# A minibinder for the Initiator Rep protein WH1 domain

The starting design is an 85-residue minibinder that lays a strand and a helix against its target, an Initiator Rep protein WH1 domain-containing protein from Lachnospiraceae.

Target: MEKVEIQITKGLTEETTEEITLLGHILENADGLKVFSELINHVISENAESILLEKKKLLAILQVEEDDLDEMMKKIIEDIIRSQIEIIEKEHKKTGFKIVSIFEMVTYDPEEGLTIQVTRAVKPYLKNLI

Starting design: GLRVPPDASEEEMRRILERALRERGISPSELRIKGVKKLKDGNVRVIFDTGEPNFIFLFNPKSERAQKVLEVVVDILEEKVRRAQ

Co-folded model of the target and the binder:
């Protein structure tokens, strides 16, 4: 079984650590990861809850022709909506555990592009992820 | 592009990754390879030191799909380094 995982460790003291792991299938496809990274960068830079990546932007990111985009986006949408982070918080020998979906909504319109809405609870963790 | 041969030693894999960073103009003070470990299941774990926190990437080097993802991960980390400046 092919396995790809990203984990980020923050606060390297023995008393306090926060480990963030990206879950889901977004890491199994380079194209999906490129779109994901672009989405997250926009959320961070614009401090936004909702992002539109226009069709022309998607074509540039993926370097594909318009005729191929819709088919590629079917898989990418599925991977994006299923992406989650696992947060393990260790404090004073106690371990907390959370799993949070990154996106509340993912919509693709063949004429306009990709629209997402970020789960508000996940925003504080995104800058450490990407 | 960037490719880590599956049969390379941990040290050789480390050198390949370090070269890839150097070719991108990334100094060791900005981003360096903290460790490379070949696991018993055939996966490879790479620890990138971005200052704080560590960025840990686990992948199967026998998978060409995973090799392409590795290159995108390095691209993402490069961009992260650039944003921090």
């Amino acid at each position: 079984m092919e396995k790809v995982e990203i984990q980020i460790t923050k606060g390297l003291t023995e008393e306090t650590t926060e480990e963030i792991t990206l879950l889901g299938h977004i890491l199994e496809n380079a194209d999906g990861l490129k779109v994901f990274s672009e989405l997250i960068n926009h959320v961070i830079s614009e401090n936004a809850e909702s992002i539109l990546l226009e069709k022309k932007k998607l074509l540039a990111i993926l370097q594909v022709e318009e005729d191929d985009l819709d088919e590629m986006m079917k898989k990418i949408i599925e991977d994006i909506i299923r992406s989650q982070i696992e947060i393990i918080e260790k404090e004073h020998k106690k371990t907390g555990f959370k799993i949070v979906s990154i996106f509340e909504m993912v919509t693709y319109d063949p004429e306009e592009g990709l629209t997402i809405q970020v789960t508000r609870a996940v925003k504080p963790y995104l800058k450490n992820l990407i | 592009g960037l490719r880590v041969p599956p049969d390379a030693s941990e040290e050789e894999m480390r050198r390949i990754l370090e070269r890839a960073l150097r070719e991108r103009g990334i100094s060791p003070s900005e981003l360096r390879i903290k460790g490379v470990k070949k696991l018993k299941d055939g996966n490879v774990r790479v620890i990138f030191d971005t200052g704080e926190p560590n960025f840990i990437f686990l992948f199967n080097p026998k998978s060409e799909r995973a090799q392409k993802v590795l290159e995108v991960v390095v691209d993402i980390l490069e961009e992260k380094v650039r944003r921090a400046q």

The binder's third strand pairs with the target's N-terminal strand, resting Phe55 and Phe57 on target Val4, Ile6 and Ile8. Its second helix runs along target Ala30, Leu33, Ser37 and Asn41.

All structures and outcomes here are computed predictions, not measurements. Each candidate is built from and compared with the incumbent, the best design so far. Residues are the binder's unless marked as the target's.

## The paired strand and the helix beside it

Does E52Y+P53R+K68R+V72R compromise recognition of the target? Yes, predicted recognition is severely compromised. Pro53 originally rests on target Ile8 and Lys10, and Val72 on target Ala30, Leu33 and Lys34. Arginine may suit neither patch, since both combine nonpolar surface with positive charge, but the candidate cannot be placed reliably enough to tell.

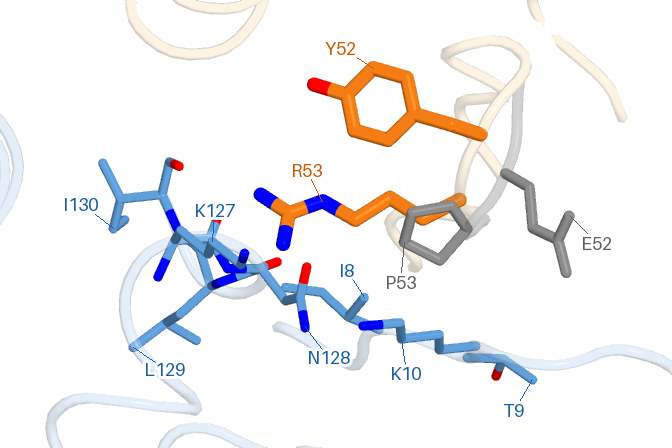
P53R and E52Y laid onto the earlier pose, with old side chains gray, new ones orange and target residues, including Ile8 and Lys10, blue. Here and below, any dashes link polar atoms that lie close in one sampled model; only those that persist from model to model count as bonds in the text.

Does I56H+F59Y+K68V+V69L reduce how well the binder holds on? Yes, the modelled hold is greatly reduced. In the incumbent, Ile56 pairs with target Gln7 and Val69 sits against target Asn29 and Ala30, while the other mutated positions are peripheral. Strand and helix change together and no trustworthy pose emerges, so the cause stays open.

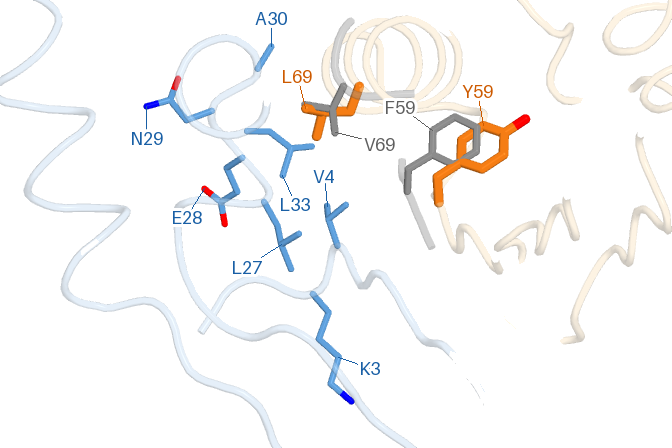
V69L and F59Y near target Lys3, Val4, Asn29 and Ala30.

Does P53V leave affinity intact? No, predicted affinity actually increases. At the start of the strand, valine keeps proline's contacts with target Ile8 and Lys10 and also reaches target Asn128. That extra packing, along with valine's preference for strands, plausibly explains the gain. P53V is carried forward.

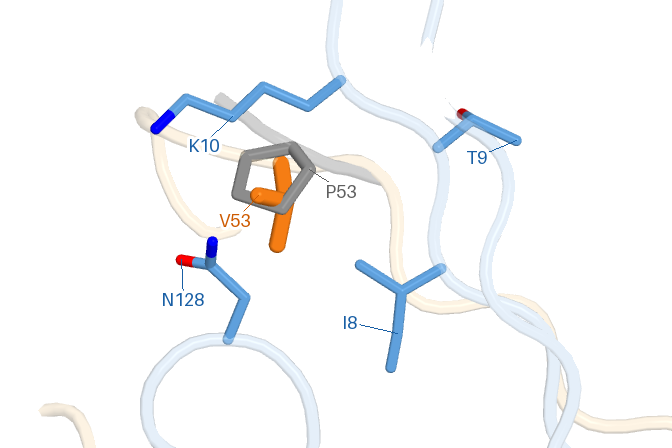
P53V beside target Ile8, Lys10 and Asn128.

If we swap in L58T+I76M+E78R, does the binder hold on any differently? Yes, it is predicted to hold on better. Thr58 gives up leucine's packing but keeps the backbone hydrogen bond to target Glu5. Met76 covers target Leu33, Ser37 and Ile130 as isoleucine does, and Arg78 makes no lasting contact. Further along, Lys80 gains packing on target Ile130 and Arg83 on target Ile44, suggesting a better seated helix. All three mutations are kept.

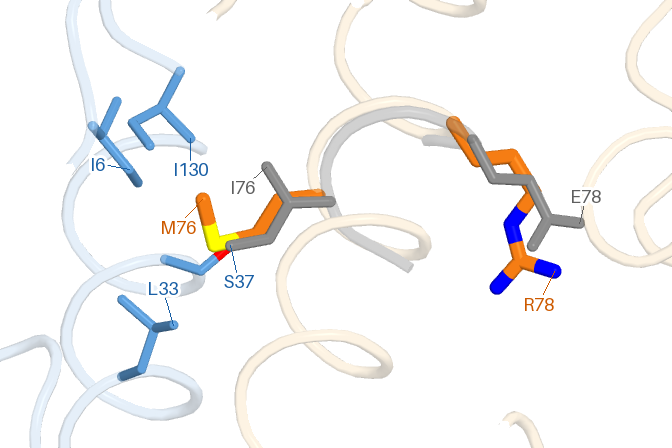
I76M and E78R with target Leu33, Ser37 and Ile130.

Should we expect N54S+E79S+R83E to leave binding intact, or change it? The prediction is a large change for the worse. Ser54 retains the backbone bond to target Thr9, and Glu79 has little contact to lose. Glu83, however, forfeits arginine's hydrogen bonds to target Asn41 and the backbone of target Ile130, making it the leading suspect. Some strand packing also disappears.

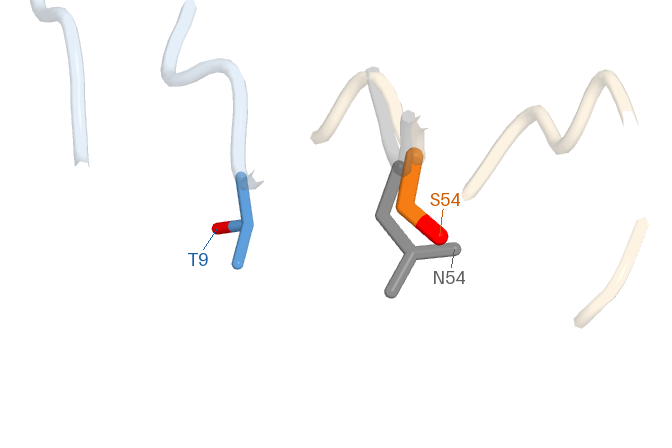
N54S next to target Thr9.

## The nonpolar middle and its rim

Is this binder improved by I56V+R65M+M76L? It appears not; computed binding worsens. Val56 and Leu76 keep their predecessors' partners, and Met65 extends from target Glu28 to Asn29 and Ala30. Meanwhile Val69 loses target Asn29 and Arg83 loses target Ile44, so new packing at one end of the helix may cost fit elsewhere.

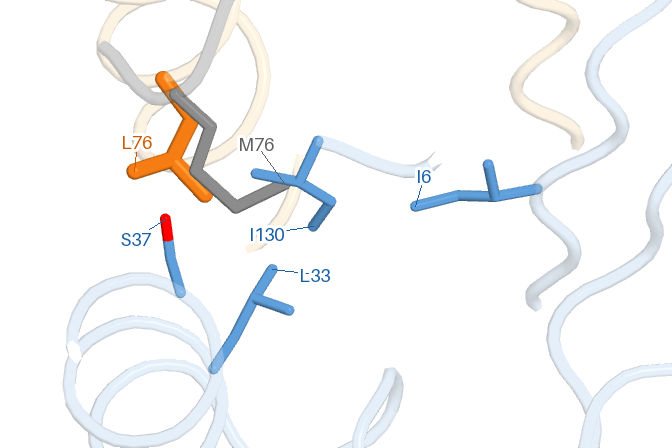
M76L among target Ile6, Leu33, Ser37 and Ile130.

Does F55E+F59N+N60D compromise recognition? Yes, predicted recognition suffers badly. Phe59 and Asn60 only graze the target, but Phe55 covers target Ile6 and Ile8. Burying a carboxylate there would probably be costly, though no dependable pose is available to show it.

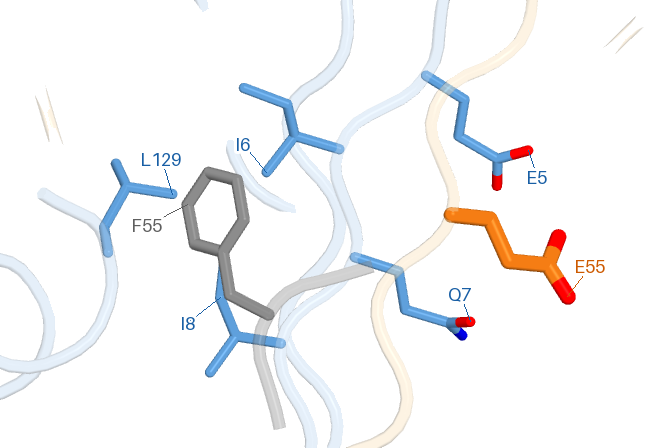
F55E laid onto the earlier pose, beside target Ile6, Gln7 and Ile8.

Does N43W+F55L+V69I loosen the binder's hold? Yes, the expected hold is reduced. Trp43, on the second strand, still meets target Lys3, and Leu55 still meets target Ile6 and Ile8. Ile69 even adds target Val4 and Leu33. These contacts do not explain the loss, and they show that touching more residues need not help.

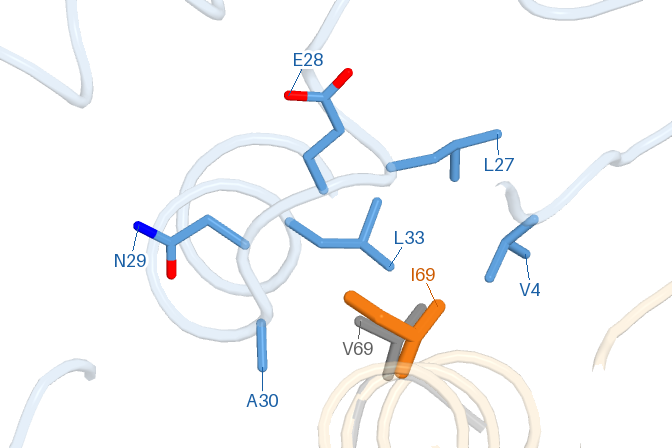
V69I near target Val4, Asn29, Ala30 and Leu33.

Does F59G+R65Y+R83I leave affinity intact? No, predicted affinity drops sharply, and the candidate finds no convincing placement. Isoleucine cannot supply Arg83's side-chain hydrogen bonds, glycine may loosen the strand, and tyrosine replaces an arginine lying against target Glu28. Any of these could contribute.

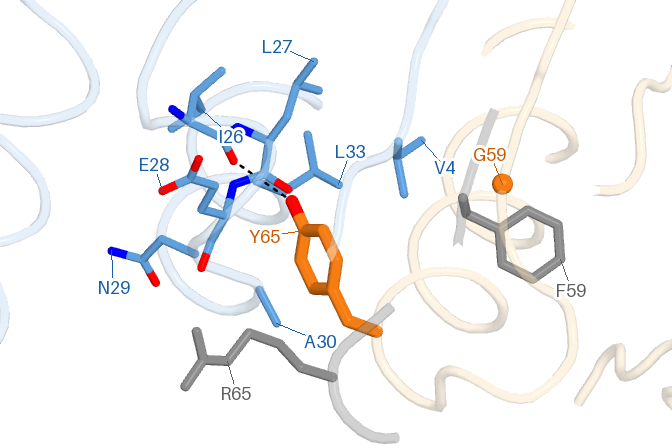
R65Y and F59G with target Val4, Leu27, Glu28 and Asn29.

With V53Q+F57R+K80T swapped in, does the binder hold on differently? Yes, its modelled hold is far weaker, and its position is uncertain. Polar side chains replace Val53, by target Ile8, and Phe57, on target Val4 and Ile6, which probably spoils nonpolar packing. Threonine may also be too short to copy Lys80's bond to the backbone of target Lys127.

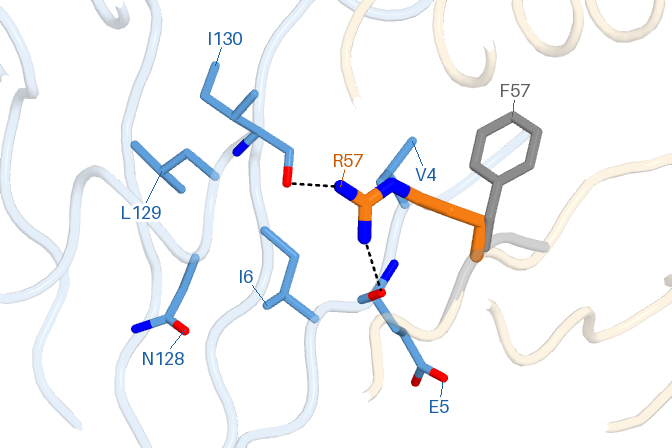
F57R with target Val4, Glu5 and Ile6.

## Around the target's C-terminus

Should N54Y+K68M+K80Q leave binding intact, or change it? Predicted binding changes for the worse. Tyr54 keeps the backbone bond to target Thr9, and position 68 still only brushes target Ala30. Gln80 trades lysine's bond to target Lys127 for bonds to the backbone of target Asn128 and Ile130. Since hydrogen bonding survives, lost positive charge may matter: the target's chain ends here, and its overall charge is negative.

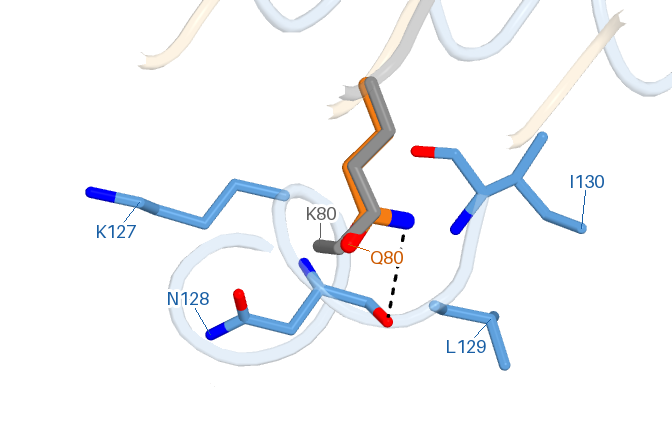
K80Q beside target Lys127, Asn128 and Ile130.

Is the binder improved by N60R+K68M+K80L? It appears not; computed binding is far worse. Arg60 and Met68 remain marginal. Leu80 touches target Ile130 but cannot bond to target Lys127. Despite new contacts for Val69 and Arg83, packing is lost at Val53, Phe55 and Met76, suggesting a disturbance across the interface.

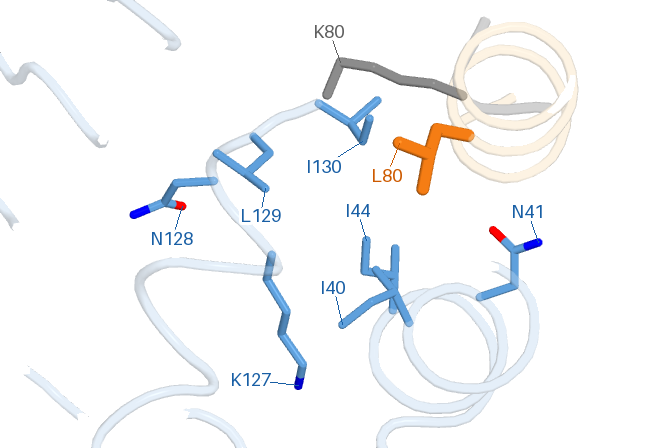
K80L with target Asn41, Ile44, Lys127 and Ile130.

Does R83E alone compromise recognition? Yes, predicted recognition is heavily compromised. Arg83 lies on target Ile44 while bonding to target Asn41 and the backbone of target Ile130; glutamate sustains none of this. A negative side chain is probably repelled by the oxygens at the target's terminus. This mutation could by itself account for the earlier N54S+E79S+R83E result.

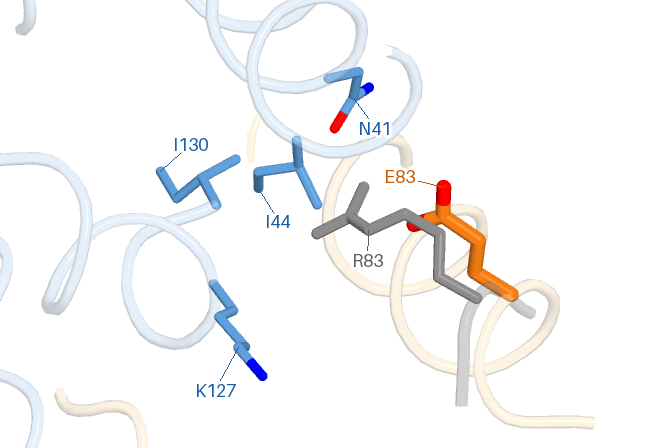
R83E with target Asn41, Ile44 and Ile130.

Does K80R reduce the binder's hold? No, the predicted hold is about the same. Arginine keeps the bond to target Lys127 and adds bonds to the backbone of target Asn128 and Ile130. Lysine may already supply what matters, a positive charge on a long side chain. The incumbent stays.

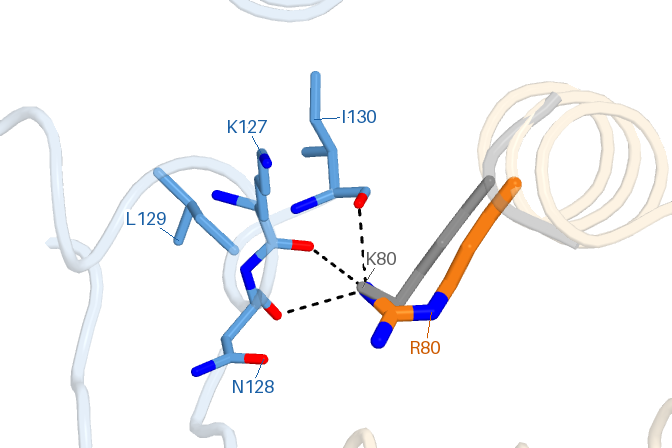
K80R beside target Lys127, Asn128 and Ile130.

Does E18R+R65K+K80R leave affinity unchanged? No, computed affinity rises. Arg80 again bonds along the target's terminal backbone and now also leans on target Asn128. Lys65 has less contact with target Glu28 than arginine does, and Arg18, in the first helix, has no persistent target partner. Because K80R alone is neutral, the gain seems to need at least one companion, for reasons the contacts leave unclear. All three mutations join the incumbent.

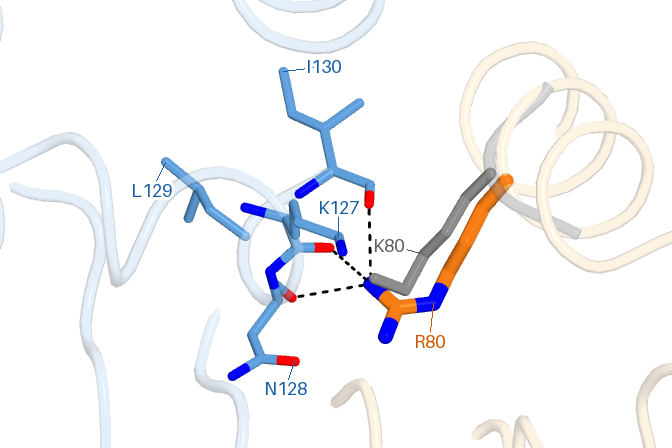
K80R with target Lys127 through Ile130.

## Along the target's N-terminal strand

If we swap in R3Y+D7E+F48W+A66G, is the hold any different? Yes, the binder is predicted to hold on better. Positions 3, 7 and 48 make no stable target contact, and position 66 merely shifts a glancing touch from target Val4 to Glu2. Yet Glu52 gains backbone bonds to target Thr9 and Lys10, Asn54 releases target Thr9, and Val53 and Phe55 shed some packing. The benefit may come indirectly from altered strand pairing, with no single mutation identifiable as its source. All four are kept.

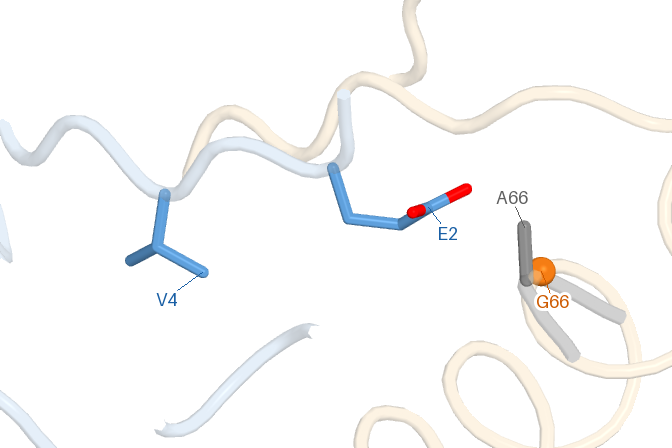
A66G near target Glu2 and Val4.

Should we expect N54L+V69L+R83N to preserve binding, or change it? Modelled binding changes greatly for the worse. The binder shifts: Leu54 pairs with target Thr9 instead of Gln7, and Glu52 loses its backbone bonds. Leu69 reaches target Val4 and Leu33, while the short Asn83 only skims target Asn41. Losing both Arg83's contacts and the strand alignment probably outweighs any new packing, and the incumbent stands.

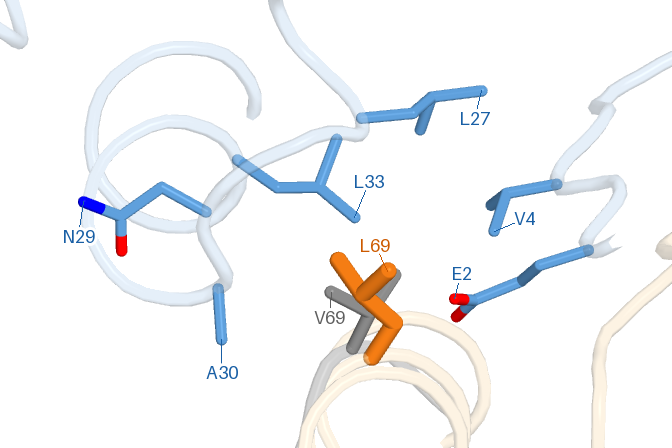
V69L among target Val4, Leu27, Ala30 and Leu33.

## The whole interface

The best design carries R3Y+D7E+E18R+F48W+P53V+L58T+R65K+A66G+I76M+E78R+K80R. It is predicted to bind far better than the start, with a confidently modelled interface.

Final design: GLYVPPEASEEEMRRILRRALRERGISPSELRIKGVKKLKDGNVRVIWDTGEVNFIFTFNPKSEKGQKVLEVVVDMLRERVRRAQ

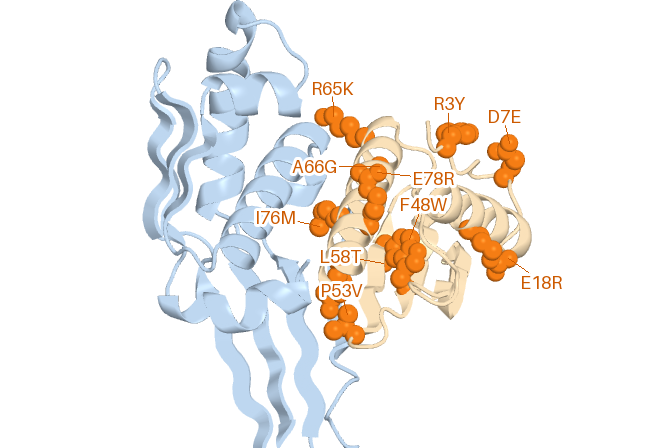
The final complex, with the target pale blue, the binder pale orange and side chains that differ from the start as orange spheres.

The predictions favor a binder whose residues 52 to 58 pair, backbone to backbone, with target Lys3 through Lys10. Nonpolar side chains at 53, 55 and 57, here valine and two phenylalanines, cover target Val4, Ile6 and Ile8. On the helix, compact Val69 and Val72 and flexible Met76 fit the surface around target Ala30 and Leu33.

At the target's C-terminus, the predictions favor long, positive side chains: lysine or arginine at 80 and, most clearly, arginine at 83. They argue directly against glutamate at 83. On the weaker evidence of combined mutations, they also argue against charges at 53, 55, 57 or 72, side chains larger than valine at 69, and neutral replacements at 80 or 83.